# A helical minibinder on the surface of CheC

The starting design is a 68-residue, three-helix minibinder modelled against CheC, a CheY-P phosphatase from Bacillales. Its third helix lies along a largely hydrophobic surface formed by target helices, strands and loops. The first helix flanks it on one side, and the second adds nonpolar contacts and salt bridges on the other.

Target sequence: MDVFSRLDAFQFDVLREVGNIGSGHAVTALSQLLQRRVNMRVPQVKLVPFDEVADAVGGAEAVVAAVFQRVEGDVPGSLYFLMDLVTARQLLETLLGAVPSPEGFSDLERSALQEIGNILSGSYLSSLADLTGLTFQPSIPALAIDMAGALLSVGLHELGRFGDVALVIDTVFAEGETVLDSHFILIPEPEAIDRLFRALGVPLP

Starting binder sequence: MSLMEMLKRMVELNRRMQEGDESAKEEYKRILREFLKRSAKEDPAMGVLGFIVLQLAIVGTEFYRRRQ

Computed backbone of the complex, before any changes:
Amino acid sequence: MDVFSRLDAFQFDVLREVGNIGSGHAVTALSQLLQRRVNMRVPQVKLVPFDEVADAVGGAEAVVAAVFQRVEGDVPGSLYFLMDLVTARQLLETLLGAVPSPEGFSDLERSALQEIGNILSGSYLSSLADLTGLTFQPSIPALAIDMAGALLSVGLHELGRFGDVALVIDTVFAEGETVLDSHFILIPEPEAIDRLFRALGVPLP
Amino acid sequence: MSLMEMLKRMVELNRRMQEGDESAKEEYKRILREFLKRSAKEDPAMGVLGFIVLQLAIVGTEFYRRRQ
């Protein structure tokens, strides 16, 4: 579900204020790691059905680099940090100072992508924990490169039964004129999504 | 009031608005403007958290409305 397509006038005014003021915020942790000024645009949050997740991130056949973590604690589920290969190569070039081989990623390059995903997800989960009082315990990250549909299907089967929705947070990082498009996907177990929304002030039936 | 306290307050005000308390809307907008101005200068990462939380509250509310 696209938040912007279903807003009432008050909600639209709120999000417009956020967009106007927040468009210049920087991701400080990532900026320090890359030793460059990296801005994160206002993230767009979606709640999509499972069968639409691959489309939400560019299509089931799109080849992506995915950093995967299992999350335990009060909101158990799966966490993915996805980027297309163009974005992955641009991040690596910025971080390591060299153009990655067109034939694949080295062990060092793979470790760097895992660390970027780990830093971003850790910052996000830590902030949610501070706000809500909930616990989130992410696993050691794993990197995979495959079609988005294949990666998402395998993750769902390995985690057992899930709710019928995924939480997708679209992120866009900017460095000067270069734009890097990525997605955070949290797929909580069915009962866990209710706990998350209750802690965020959403009235449940 | 700290930035985190402002976020917690906005979460509570959002709950009250969703339960029909229209008077919470004006306080919510006032705290939101102050939060956005201060976070941009003091803690941009907290500002990003606020963006995500506000959208999560909206998306969650619509999610449960549509399932009724």
């Amino acid at each position: 579900m696209d938040v912007f397509s279903r807003l009432d006038a008050f909600q639209f005014d709120v999000l417009r204020e956020v967009g106007n003021i927040g468009s210049g915020h920087a991701v400080t942790a990532l900026s320090q790691l890359l030793q460059r000024r990296v801005n994160m645009r206002v993230p767009q949050v979606k709640l999509v059905p499972f069968d639409e997740v691959a489309d939400a991130v560019g299509g089931a056949e799109a080849v992506v680099a995915a950093v995967f973590q299992r999350v335990e604690g009060d909101v158990p589920g799966s966490l993915y940090f996805l980027m297309d290969l163009v974005t992955a190569r641009q991040l690596l070039e910025t971080l390591l100072g060299a153009v990655p081989s067109p034939e694949g990623f080295s062990d060092l390059e793979r470790s760097a992508l895992q660390e970027i995903g780990n830093i971003l997800s850790g910052s996000y989960l830590s902030s949610l924990a501070d706000l809500t009082g909930l616990t989130f315990q992410p696993s050691i990250p794993a990197l995979a490169i495959d079609m988005a549909g294949a990666l998402l299907s395998v993750g769902l089967h390995e985690l057992g039964r899930f709710g019928d929705v995924a939480l997708v947070i679209d992120t866009v990082f900017a460095e000067g004129e270069t734009v890097l498009d990525s997605h955070f996907i949290l797929i909580p177990e069915p009962e866990a999504i209710d706990r998350l929304f209750r802690a965020l002030g959403v009235p449940l039936p | 009031m700290s930035l985190m306290e402002m976020l917690k307050r906005m979460v509570e005000l959002n709950r009250r608005m969703q339960e029909g308390d229209e008077s919470a809307k004006e306080e919510y907008k006032r705290i939101l403007r102050e939060f956005l101005k201060r976070s941009a200068k003091e803690d941009p990462a907290m500002g990003v958290l606020g963006f995500i939380v506000l959208q999560l509250a909206i998306v969650g509310t619509e999610f449960y409305r549509r399932r009724q």

All structures and outcomes here are computational predictions, and real binding may differ. Each round mutates the reference, the best design so far, which is initially the starting design.

## Around the central helix

Round 1 makes G47Y in the third helix, where the glycine only grazes target His25. Predicted binding is essentially unchanged, and the mutation is not kept. The tyrosine rests on target Gly22 while binder Phe51 loses that contact, so one ring may simply be standing in for another.

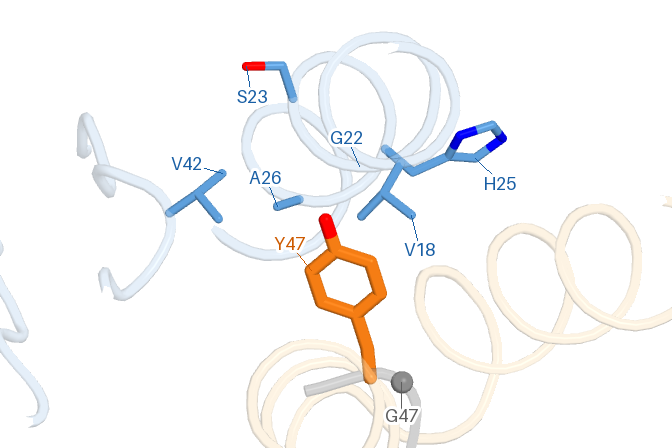
G47Y, with the old side chain in gray, the new one in orange and target residues, including Gly22, His25 and Ala26, in blue. Each close-up shows one of several predicted models, with close polar atoms joined by dashes; the text follows the consensus of the predictions, so the two can differ.

In round 2, I58V shortens a side chain lying against target Gln11 and Leu15. The mutation is predicted to be tolerated, without displacing the reference. Valine keeps Gln11 and exchanges Leu15 for target Val3 and Leu7, apparently an even trade.

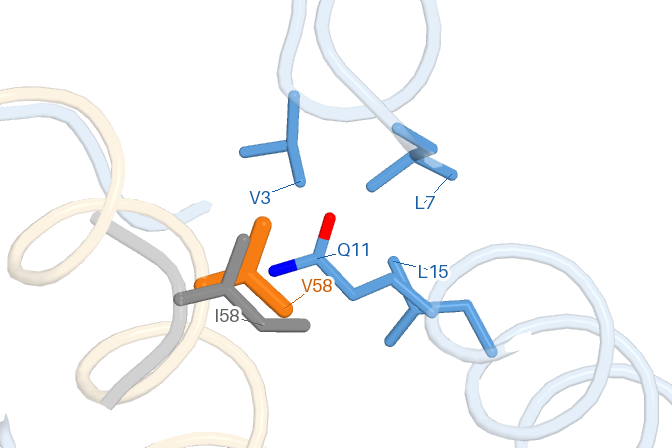
I58V among target Val3, Leu7, Gln11 and Leu15.

Round 3 introduces Q18Y in the first helix, where glutamine meets target Pro203. Predicted affinity stays level, and Gln18 remains. The ring reaches target Val202 as well as Pro203, but covering more of this loop seems to add little.

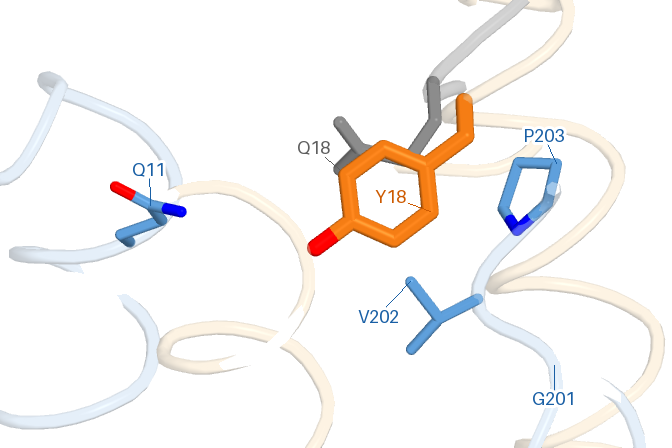
Q18Y beside target Gly201, Val202 and Pro203.

## The Leu200 patch and the interface margins

Round 4 tests V11K, replacing a first-helix valine that sits on target Leu200. The variant is a poorer predicted binder and is set aside. Its placement on the target is uncertain, but a plausible cost is that lysine brings a charge to a nonpolar contact, where it would have to shed water.

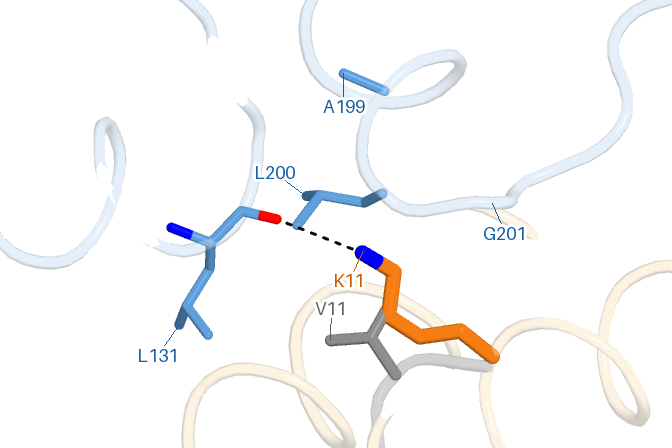
V11K near target Leu131, Ala199, Leu200 and Gly201.

Round 5 combines M4K/A40L/V48L/V53Y. Binder Met4 contacts target Asp130 and Leu131, and Ala40 brushes target His25; binder Val48 meets target Met40, and Val53 lies on target Leu131 and Leu200. Predicted binding is reduced, so the reference stands. No dependable model of the complex emerges. Added charge or bulk around Leu131 could be responsible, although no single mutation can be blamed.

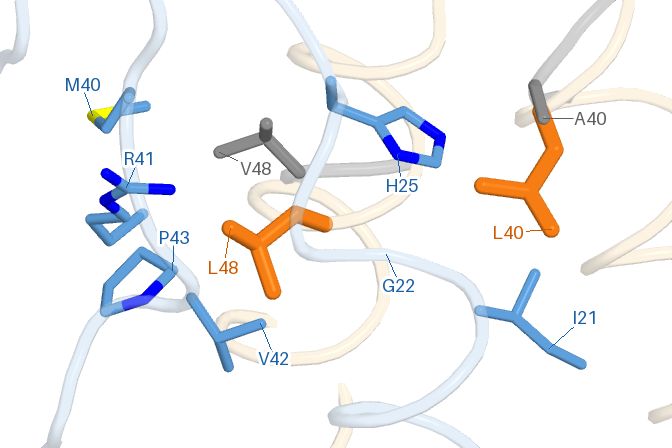
V48L and A40L, with the variant overlaid on the reference pose, near target His25, Met40 and Val42.

In round 6, G60A adds a methyl group where the binder only skims target Phe197 and Val202. The change is predicted to be neutral and is not carried forward. Alanine settles against both residues and generally suits a helix better than glycine, so the contacts do not explain the lack of benefit.

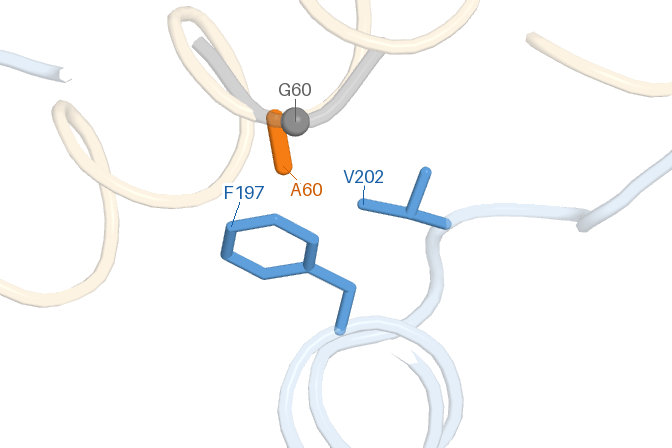
G60A facing target Phe197 and Val202.

Round 7 applies R33K/I58A/V59T/E62S. Binder Arg33 forms a salt bridge with target Glu17, Ile58 touches target Gln11 and Leu15, Val59 meets target Val3 and Leu47, and Glu62 just reaches target Arg6. Together the mutations are predicted to be damaging, and none is retained. The new contacts cannot be assigned reliably. A smaller residue at 58 and a more polar one at 59 may weaken hydrophobic packing, though the other mutations could also contribute.

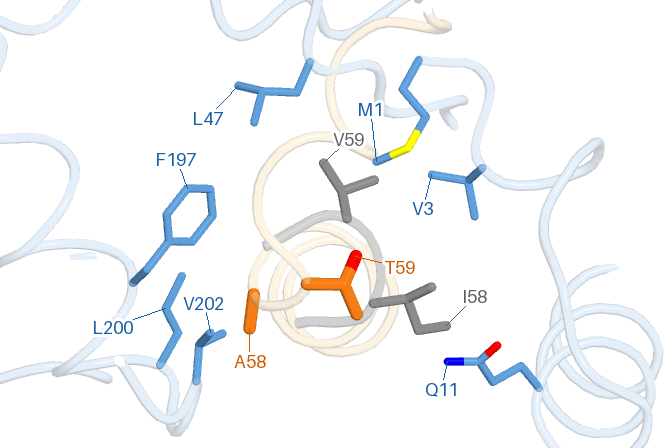
I58A and V59T, with the variant superimposed on the reference pose, near target Val3, Gln11 and Leu47.

Round 8 makes S39N in the second helix, at a serine in marginal contact with target His25. Predicted affinity decreases, and the serine stays. The variant has no well-defined position on the target, and so faint an original contact offers no clear explanation.

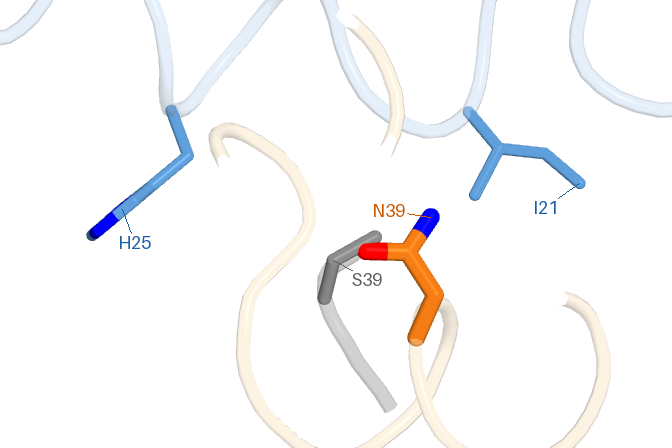
S39N near target Ile21 and His25.

## The hydrophobic core under the third helix

In round 9, L56W enlarges a residue seated on target Val45, Leu167 and Leu200. The mutation is predicted to be tolerated but no better, so leucine is kept. Tryptophan preserves those contacts and extends to target Tyr124 and Ile169. The site evidently has room for a large ring, yet leucine may already supply most of the useful burial.

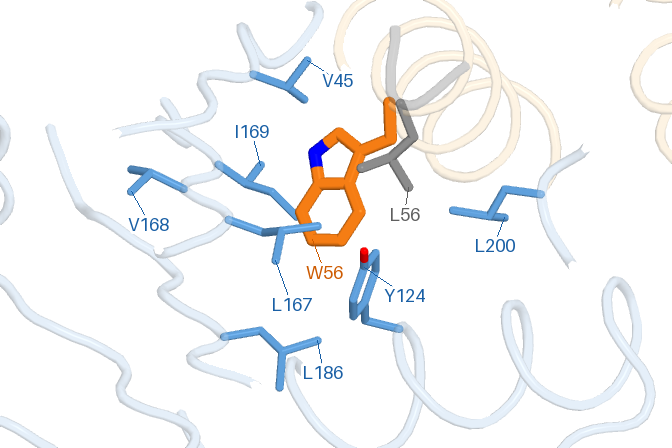
L56W among target Val45, Tyr124, Leu167, Ile169 and Leu200.

Round 10 tests F51I, at a phenylalanine spanning target Val18, Gly22, His25, Val42 and Pro43. The variant is a better predicted binder and becomes the reference. Isoleucine concentrates on Val18 and Pro43, while binder Ile58 gains a contact with target Val14. The compact side chain may let the helix seat more comfortably, even though it touches less of the target itself.

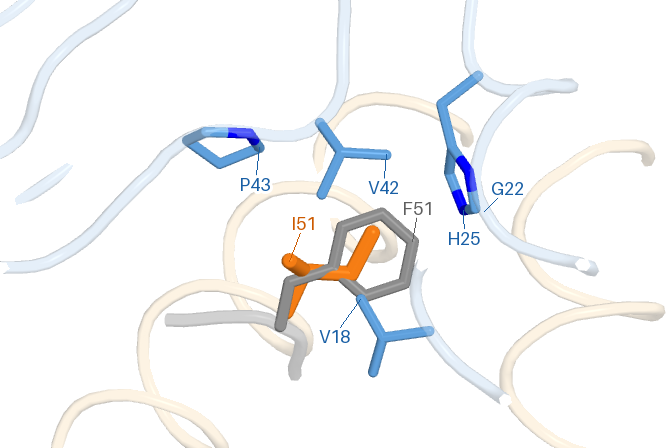
F51I beside target Val18, Gly22, His25, Val42 and Pro43.

Round 11 adds L49F, where the leucine lies against target Ser127 and Leu128. Predicted affinity increases greatly, and the reference now carries F51I/L49F. Phenylalanine holds both contacts and also reaches target Leu131. In the binder's first helix, Met4 now meets target Ser127, and Lys8 hydrogen-bonds to the backbone of target Asp130. The broader ring probably fills space against this target helix and helps the binder's first helix settle alongside.

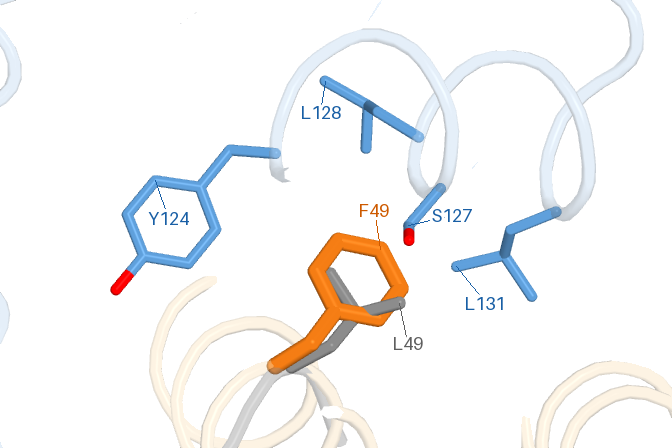
L49F against target Tyr124, Ser127, Leu128 and Leu131.

## The target helix bearing Phe10 and Val14

In round 12, M17I alters a binder residue resting on target Phe10. Predicted binding is about the same, leaving the reference in place. Isoleucine also touches Phe10, suggesting that either nonpolar side chain serves. Binder Arg15 loses a hydrogen bond to the backbone of target Arg198, and binder Arg66 parts from target Arg6, at no evident net cost.

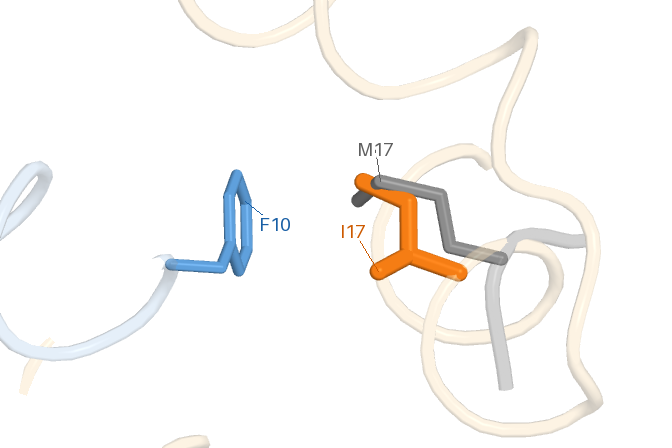
M17I next to target Phe10.

Round 13 introduces L32Y at a second-helix leucine in contact with target Val14 and Glu17. The mutation is predicted to destabilize the complex severely and is dropped. No trustworthy bound arrangement is found. Tyrosine's rigid ring and hydroxyl may not fit between the binder and target helices.

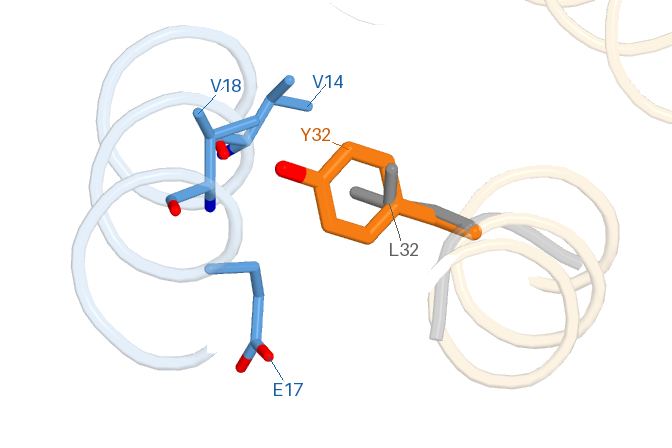
L32Y, with the variant overlaid on the reference pose, beside target Val14, Glu17 and Val18.

## The core and its rim

Round 14 combines K37E/G47Y/L54V/A57Q at lightly engaged binder positions. Lys37 grazes target Ile21, Gly47 has no persistent partner, Leu54 brushes target Val18, and Ala57 scarcely reaches target Leu200 and Val202. Predicted binding is improved, and all four mutations enter the reference.

Binder Val54 now sits on target Val14, and Gln57 hydrogen-bonds to the backbone of target Leu200. Tyr47 only skims target Ala26, while Glu37 makes no lasting target contact. Elsewhere, binder Arg15 gains a backbone-to-backbone hydrogen bond with target Gly201. The new packing and hydrogen bonds plausibly explain the gain, but the credit belongs to the set; only G47Y has been tried alone, with no clear effect on the starting design.

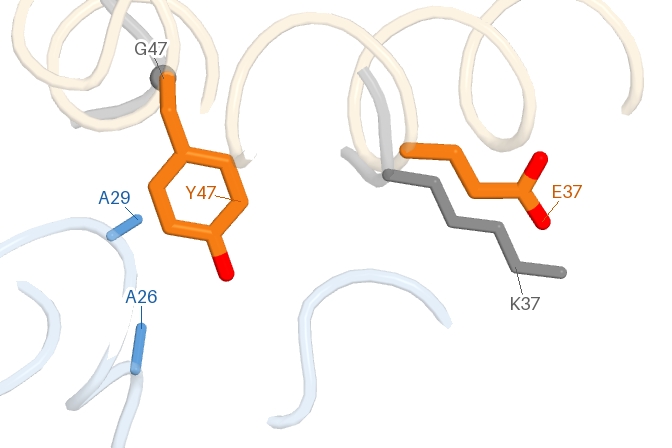
G47Y and K37E, shown with target Ala26 and Ala29.

Round 15 applies K8W/R33K/F49Y/I51F. Binder Lys8 bonds to the backbone of target Asp130 and touches Leu131, while Arg33 pairs with target Glu17. Binder Phe49 covers target Ser127, Leu128 and Leu131, and Ile51 meets target Val18, Val42 and Pro43. The variant is a far poorer predicted binder and is discarded. Its bound geometry is unresolved, and the causes cannot be separated. It undoes the favorable mutation of round 10, removes the Lys8 amino group and may bury a hydroxyl among leucines. R33K, as in round 7, is not tested alone.

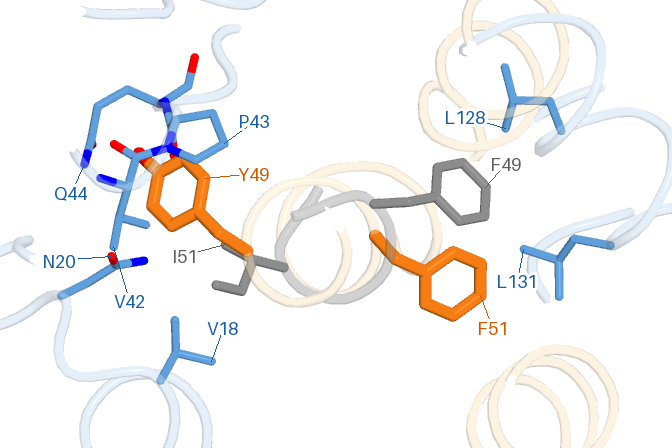
F49Y and I51F, with the variant placed on the reference pose, near target Val18, Val42, Pro43, Leu128 and Leu131.

## The interface as a whole

The best design is that of round 14, carrying K37E/G47Y/L49F/F51I/L54V/A57Q. It is a far better predicted binder than the start, and its interface is modelled with confidence.

Final binder sequence: MSLMEMLKRMVELNRRMQEGDESAKEEYKRILREFLERSAKEDPAMYVFGIIVVQLQIVGTEFYRRRQ

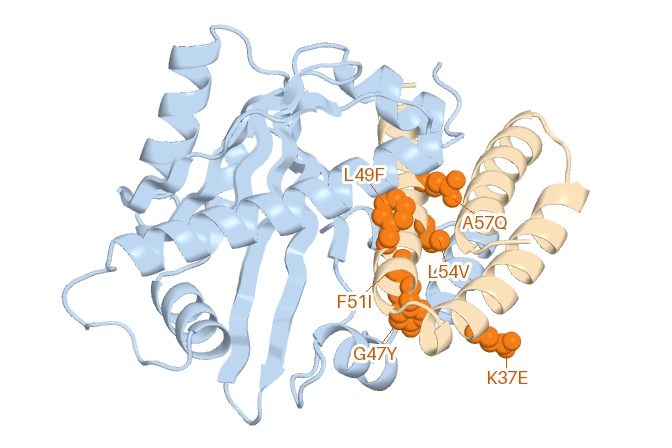
The final complex, with the target in pale blue, the binder in pale orange and side chains that differ from the start as orange spheres.

Against CheC, the predictions favor a hydrophobic third helix with side chains matched to each site. The clearest preferences are phenylalanine over leucine at binder position 49, facing target Leu128 and Leu131, and isoleucine over phenylalanine at 51, facing target Val18 and Pro43. Position 56 accepts leucine or tryptophan, and 58 isoleucine or valine. On the flanking helices, the aliphatic Val11 and Leu32 are worth preserving.

Polar contacts border this core in the model. Binder Lys8, Gln55 and Gln57 hydrogen-bond to the target backbone, while Lys29 and Arg33 pair with target Asp13 and Glu17. Val54 and Gln57 are favored as part of a set with Glu37 and Tyr47.

The predictions argue against lysine at 11, tyrosine at 32 and asparagine at 39. Extra bulk at 18, 47, 56 or 60 brings no expected gain by itself, which suggests that how a side chain fits matters more here than how much it touches.